# Nanobody substitutions against a HigA family antidote protein

The target was a bacterial addiction module antidote protein of the HigA family.

Target sequence: MRLPTHRAPTSPGEMLKEEFLEPFELTQAELSRRMRVTPRVVNEICQGKRAITPRTAILLSDVLGTQPDFWLHCRLKWDLWHEYKRMKRKIA

Starting nanobody, the first reference (numbered sequentially): QVKLEESGGGLVQAGGSLRLSCAASGRTDSIIYIGWFRQTPGKERELVAAIRSYRGITHYADSVKGRFTISRDNAKSTVYLQMNSLKPEDTAVYYCAAFASDDYYRYWGPGTQVTVSS

Folding the sequences together gives this model.
């Protein structure tokens, strides 16, 4: 896993929308049905209002064919970048 | 970086078949999926078919299900699109694309023209 860069990484919600939903014509409603979660869960992840938990990361991976930890690494890069920015530290 | 090279496009009569190839090189270990998109003038690129590296999950657009088959040669990092029962509406530039996890980038090949005459 790479450390945060000067440029903000792709957020988990943006990643889900831009690389998995839009190209594959998969709606939030259909994704939530396949994951067996409420549509609110998927919608809030896409909006950046809900963090991806280990449980949700596994469910996403099962449906989308990613490695089990892909989503957690995406969240980690996002959270670290914002925390460095909030702490006003230089980002390598 | 990932580099993609397509081959196999051309002119074919309706009902015919073509096989497209996409050879991936570079940092291919990070590829999450490779797929085929197509584009006609004045329209956005649309996904045709994709295969995921993890578990080999495939996806097809409804317009090509039952006619097109995506497959992968793991030993050579090559992905194939077998296009059968071709129709004039399949005429488009076909682009290979790969999404890589180490830089979260979707890479594109230069495209190959497929023309299906009636």
């Amino acid at each position: 896993m790479r450390l945060p860069t000067h440029r903000a990484p792709t957020s988990p919600g943006e990643m889900l929308k831009e690389e998995f939903l839009e190209p594959f014509e998969l709606t939030q409603a259909e994704l939530s049905r396949r994951m067996r979660v409420t549509p609110r869960v998927v919608n809030e992840i896409c909006q950046g209002k809900r963090a991806i938990t280990p449980r949700t990361a596994i469910l996403l991976s099962d449906v989308l064919g990613t490695q089990p930890d892909f989503w957690l690494h995406c969240r980690l890069k996002w959270d670290l970048w914002h925390e460095y920015k909030r702490m006003k530290r230089k980002i390598a | 970086q990932v580099k993609l090279e397509e081959s196999g496009g051309g002119l074919v009569q309706a009902g015919g078949s073509l096989r497209l190839s996409c050879a991936a090189s570079g940092r291919t270990d990070s590829i999450i999926y490779i797929g085929w998109f197509r584009q006609t003038p004045g329209k956005e690129r649309e996904l045709v078919a994709a295969i995921r590296s993890y578990r080999g999950i495939t996806h097809y657009a409804d317009s090509v299900k039952g006619r097109f088959t995506i497959s992968r040669d793991n030993a050579k990092s090559t992905v194939y699109l077998q296009m059968n029962s071709l129709k004039p509406e399949d005429t488009a530039v076909y682009y290979c694309a790969a999404f890589a996890s180490d830089d979260y980038y979707r890479y594109w090949g230069p495209g190959t023209q497929v023309t299906v005459s009636s």

Every structure here, and every gain, loss or tie, was computed rather than measured.

## Tyrosine 33 to arginine

Changing tyrosine 33 to arginine in CDR1 gave a poorer predicted binder. Tyr33 had hydrogen-bonded to the target's Glu19 and rested against Phe24. The mutant could not be placed reliably, so its contacts are unknown, but a flexible, charged chain may have been a poor replacement for a ring beside Phe24.

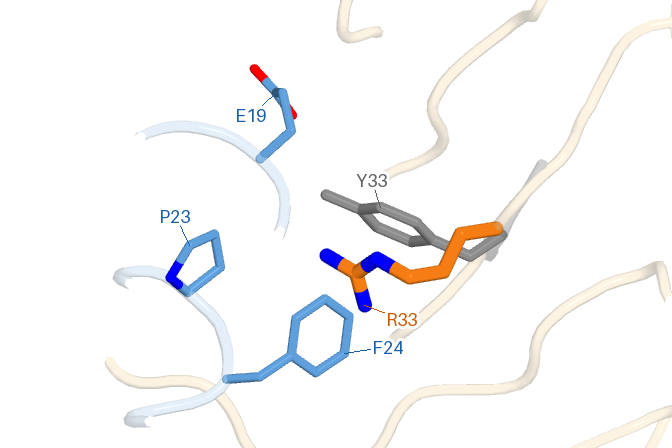
Tyrosine 33 to arginine, overlaid on the earlier pose near Glu19, Pro23 and Phe24, with the old side chain gray, the new one orange and target residues blue. These views use one predicted model apiece and draw its polar contacts as dashes; the discussion ignores those that don't recur across predictions.

## Alanine 100 to leucine

With alanine 100 changed to leucine in CDR3, predicted affinity was essentially unchanged. Neither side chain touched the target consistently, and the binder's Arg106 lost its hydrogen bond to the target's Glu18 backbone. The starting design remained the reference.

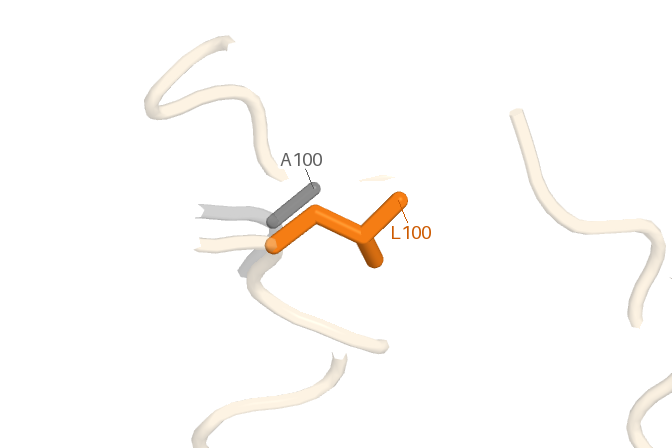
Alanine 100 to leucine, with no target residue near enough to draw.

## Isoleucine 32 to valine

The CDR1 mutant with isoleucine 32 to valine outperformed the reference in silico and replaced it. Both side chains lay against the target's Phe20 and Phe70, while the binder's Phe99 lost contact with Phe20. The contacts do not explain the gain, though a smaller hydrophobic group may have fitted these rings more comfortably.

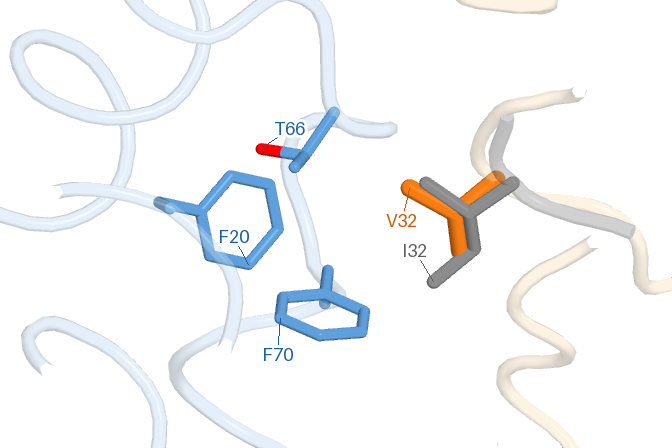
Isoleucine 32 to valine, beside the target's Phe20, Thr66 and Phe70.

## Arginine 52 to methionine and isoleucine 57 to threonine

Two CDR2 substitutions, arginine 52 to methionine and isoleucine 57 to threonine, made binding far more likely, by the model, and both entered the reference. Arg52 had contacted the target's Phe24, Leu64 and Gly65 and hydrogen-bonded to the Leu64 backbone. Met52 lay against Phe24, Gly65 and Thr66, and Thr57 settled onto Gly65, which Ile57 had only grazed.

The binder's His59 took over the bond to Leu64, and Tyr104 reached the target's Thr10, although Tyr33 lost its bond to Glu19 and Val32 left Phe20. Removing a charge from a largely nonpolar patch may have helped, but neither substitution was tested alone.

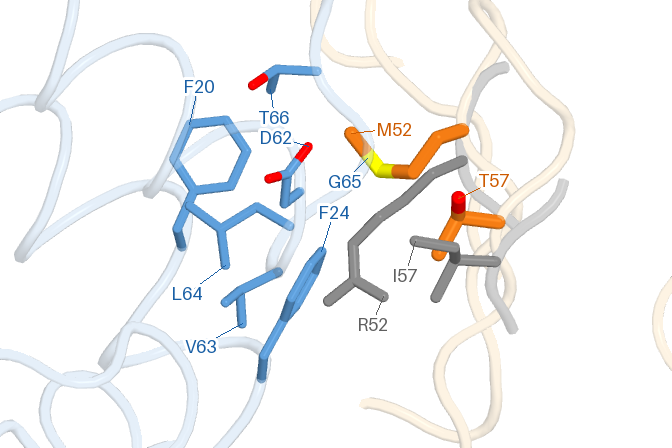
Arginine 52 to methionine and isoleucine 57 to threonine, near the target's Phe20, Phe24 and Asp62 through Thr66.

## Aspartate 103 to serine

Aspartate 103 to serine, in CDR3, scored about level with the reference in the model and was not kept. Asp103 had only brushed the target's Arg2, and serine made no lasting contact, suggesting that this charge contributed little.

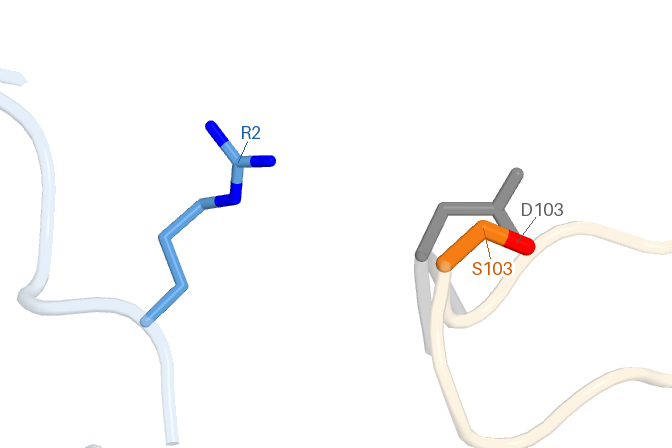
Aspartate 103 to serine, near the target's Arg2.

## Tyrosine 54 to glycine

Replacing tyrosine 54 with glycine in CDR2 made little difference to predicted affinity, and the reference stood. The ring had covered the target's Thr66, Gln67 and Pro68, whereas glycine scarcely reached Gln67. Those contacts were apparently dispensable, or their loss was offset by greater loop flexibility.

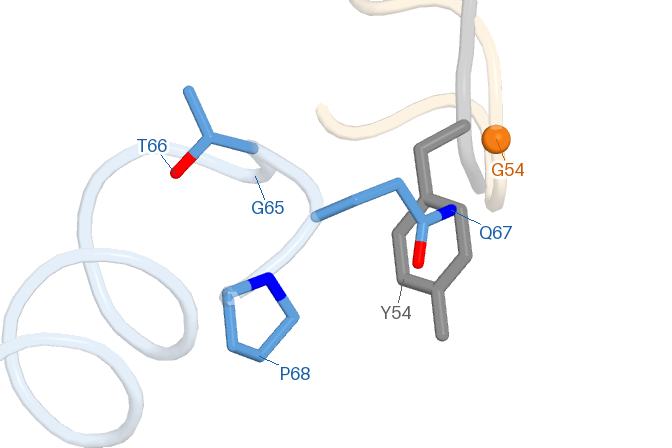
Tyrosine 54 to glycine, alongside the target's Gly65 through Pro68.

## Phenylalanine 99 to leucine

Phenylalanine 99 to leucine, in CDR3, yielded a better predicted binder, which became the reference. Phe99 had touched the target's Met15, Glu19 and Phe70, while Leu99 touched Glu19 and Phe20. The binder's Tyr33 and Met52 also gained contact with Phe20, Met52 left Thr66, and Tyr33 formed a hydrogen bond to the Glu19 backbone. The smaller side chain may have let its neighbors close around Phe20.

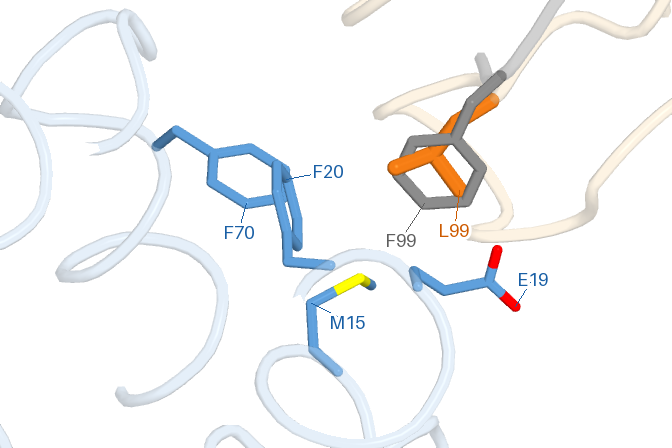
Phenylalanine 99 to leucine, among the target's Met15, Glu19, Phe20 and Phe70.

## Valine 32 to arginine

Predicted affinity fell sharply when valine 32 was changed to arginine. Arg32 still touched the target's Phe70, as valine had, so no lost contact accounted for the drop. A long, charged side chain was probably hard to accommodate at this hydrophobic site.

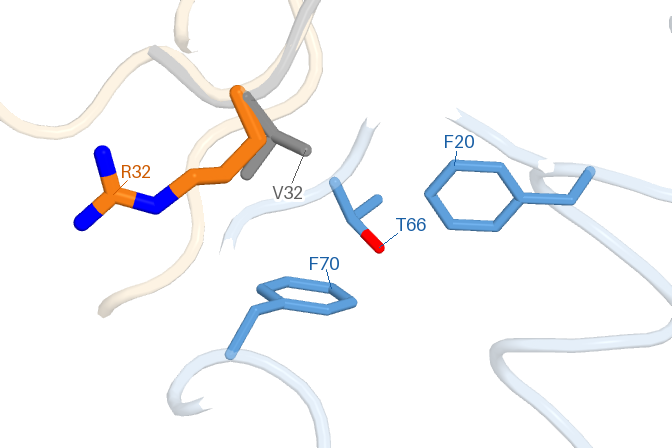
Valine 32 to arginine, near the target's Phe20, Thr66 and Phe70.

## Alanine 50 to phenylalanine and leucine 99 to alanine

The mutant combining alanine 50 to phenylalanine in CDR2 with leucine 99 to alanine badly underperformed the reference in silico. Ala50 had sat against the target's Phe24, and Leu99 against Glu19 and Phe20, but the model found no dependable arrangement for the mutant. Crowding at Phe24, a gap beside Phe20, or both could have been responsible.

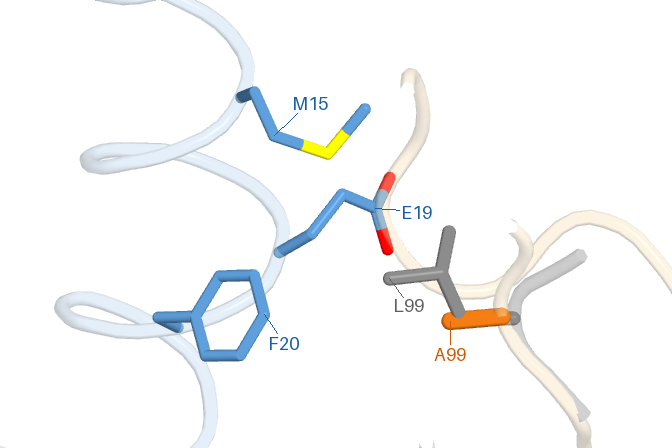
Leucine 99 to alanine, overlaid on the earlier pose near the target's Met15, Glu19 and Phe20.

## Histidine 59 to lysine and tyrosine 104 to valine

Together, histidine 59 to lysine in CDR2 and tyrosine 104 to valine in CDR3 left the modelled chance of binding about the same, and neither was adopted. Lys59 stayed against the target's Phe24 and bonded to its backbone instead of Leu64's. Val104 gave up tyrosine's packing with Thr10, Met15, Cys74 and Lys77, and its bond to the Cys74 backbone.

Compensation may explain the tie: the binder's Tyr105 moved onto Thr10 and Met15, and its Glu46 was no longer close to the target's like-charged Glu25.

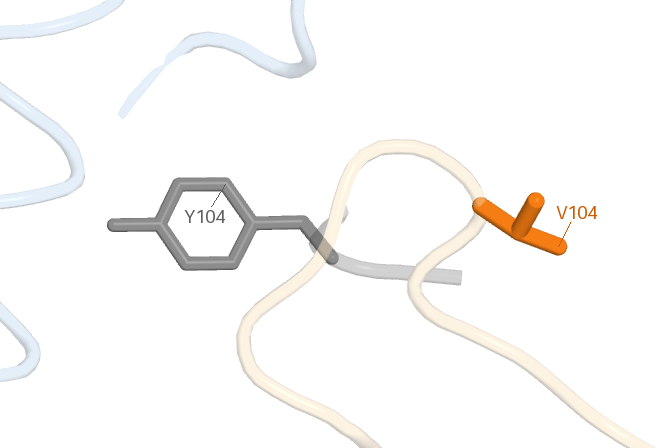
Tyrosine 104 to valine, with the old binder overlaid on the new pose and no target residue close enough to show.

## Tyrosine 54 to arginine

Tyrosine 54 to arginine produced a mutant less likely to bind, by the model. Arg54 kept contact with the target's Gln67 but not Thr66 or Pro68. The binder's Arg55 gained a salt bridge to the target's Asp62, while Thr57 left Gly65 and Tyr104 left Thr10. Since glycine had been tolerated, the added charge or the resulting rearrangement was a likelier cause than the missing ring.

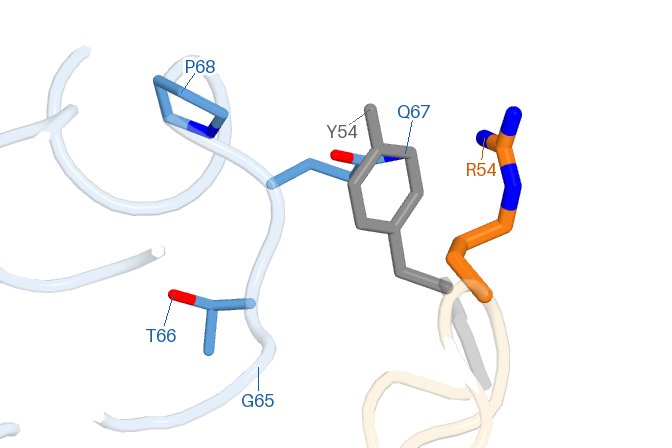
Tyrosine 54 to arginine, beside the target's Gly65 through Pro68.

## Valine 32 to threonine

The mutant carrying valine 32 to threonine scored below the reference in the predictions. Thr32 still met the target's Phe70, but the binder's Met52, Thr57 and Tyr104 lost Phe20, Gly65 and Thr10, respectively, and its Glu44 approached the target's like-charged Glu22. Threonine is close to valine in shape, which pointed to its polar hydroxyl as the problem.

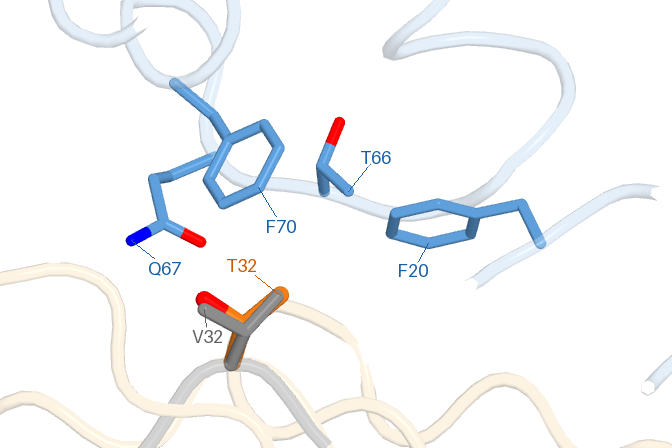
Valine 32 to threonine, near the target's Phe20, Thr66, Gln67 and Phe70.

## Valine 32 to phenylalanine

Changing valine 32 to phenylalanine gave a much poorer predicted binder. Phe32 retained the contact with the target's Phe70, but the binder's Ser101 lost its own, and Asp102 and Tyr104 lost hydrogen bonds to Lys77 and Cys74, respectively. The bulky ring may have pushed CDR3 away, suggesting that size mattered here as well as hydrophobicity.

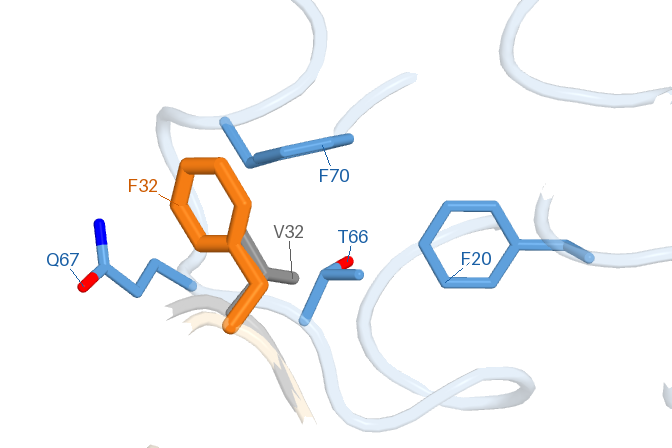
Valine 32 to phenylalanine, near the target's Phe20, Thr66, Gln67 and Phe70.

## Leucine 99 to valine

For leucine 99 to valine, predicted affinity held roughly steady, so leucine stayed. Val99 touched the target's Glu19 but no longer Phe20, and the binder's Arg27 came near the target's like-charged Arg2. Direct contact from this position to Phe20 appeared optional.

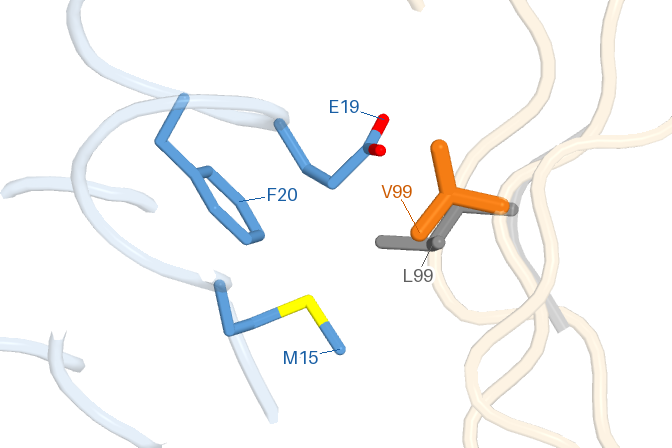
Leucine 99 to valine, beside the target's Met15, Glu19 and Phe20.

## Aspartate 102 to glutamate

Aspartate 102 to glutamate, in CDR3, performed on a par with the reference in silico and was not carried forward. Glu102 preserved the backbone hydrogen bond to the target's Lys77 and added a salt bridge to Arg2. Charge pairs near a chain end are often exposed and mobile, which may explain the lack of benefit.

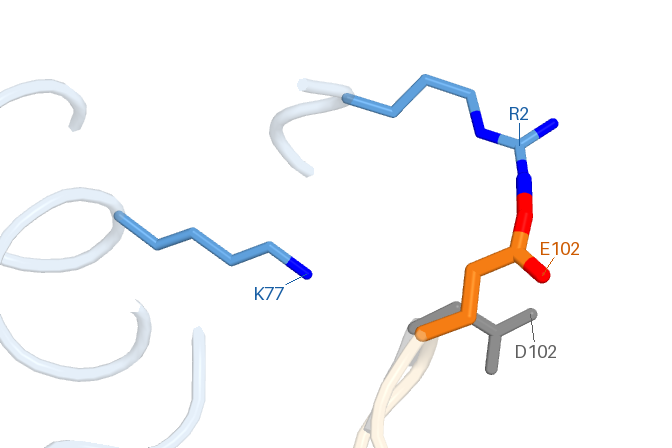
Aspartate 102 to glutamate, with the target's Arg2 and Lys77.

## Threonine 57 to leucine

Threonine 57 to leucine gave a comparable predicted binder, leaving the reference in place. Both side chains rested on the target's Gly65, so the threonine hydroxyl did not seem necessary.

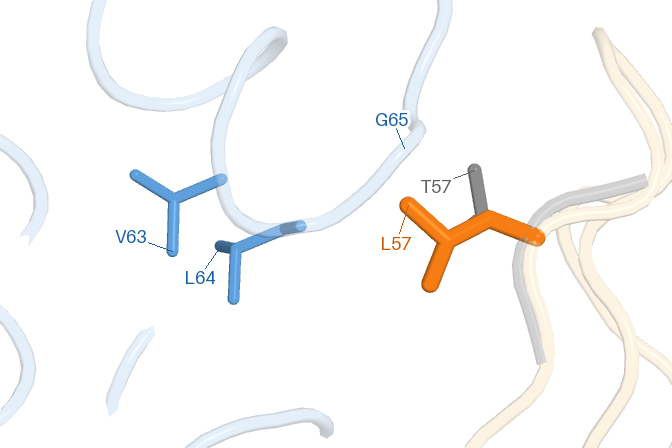
Threonine 57 to leucine, next to the target's Val63, Leu64 and Gly65.

## The resulting design

The best design carried isoleucine 32 to valine, arginine 52 to methionine, isoleucine 57 to threonine and phenylalanine 99 to leucine. It was a far better predicted binder than the start, with a confidently modelled interface.

Final sequence: QVKLEESGGGLVQAGGSLRLSCAASGRTDSIVYIGWFRQTPGKERELVAAIMSYRGTTHYADSVKGRFTISRDNAKSTVYLQMNSLKPEDTAVYYCAALASDDYYRYWGPGTQVTVSS

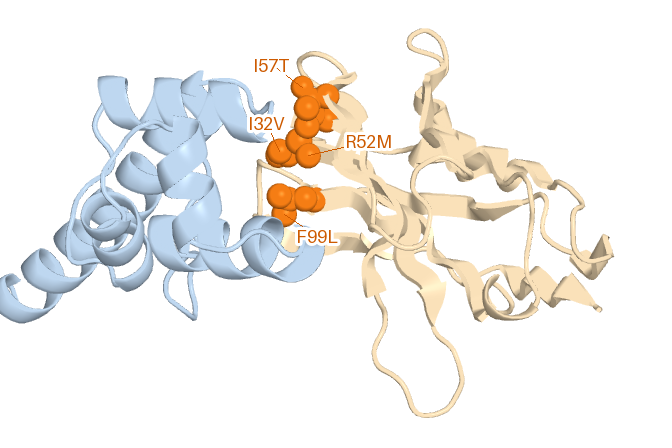
The whole final complex, with the target pale blue, the binder pale orange and the substituted side chains as orange spheres.

## What the predictions favor

The predictions favored a snug, largely nonpolar fit around the target's Phe20, Phe24 and Phe70. On the binder, that meant small, hydrophobic valine at 32, tyrosine at 33, and leucine or valine at 99. Methionine at 52 was favored over arginine, though only tested alongside threonine 57. Ala50 and the framework's Phe37 and Leu47 completed the cover over the target's Pro23 and Phe24.

Polar contacts bordered this core: the binder's Arg106 with Glu18 and Glu19, His59 with Leu64, and Asp102 with Lys77. Binder positions 57, 100, 102 and 103 tolerated the replacements tried without gain, as did 54 with glycine and the 59 and 104 pair.

The model argued against arginine at 32, 33 or 54, polar or bulky side chains at 32, and phenylalanine 50 combined with alanine 99. Fit within the hydrophobic core seemed to matter more for predicted affinity than added contacts at its edge.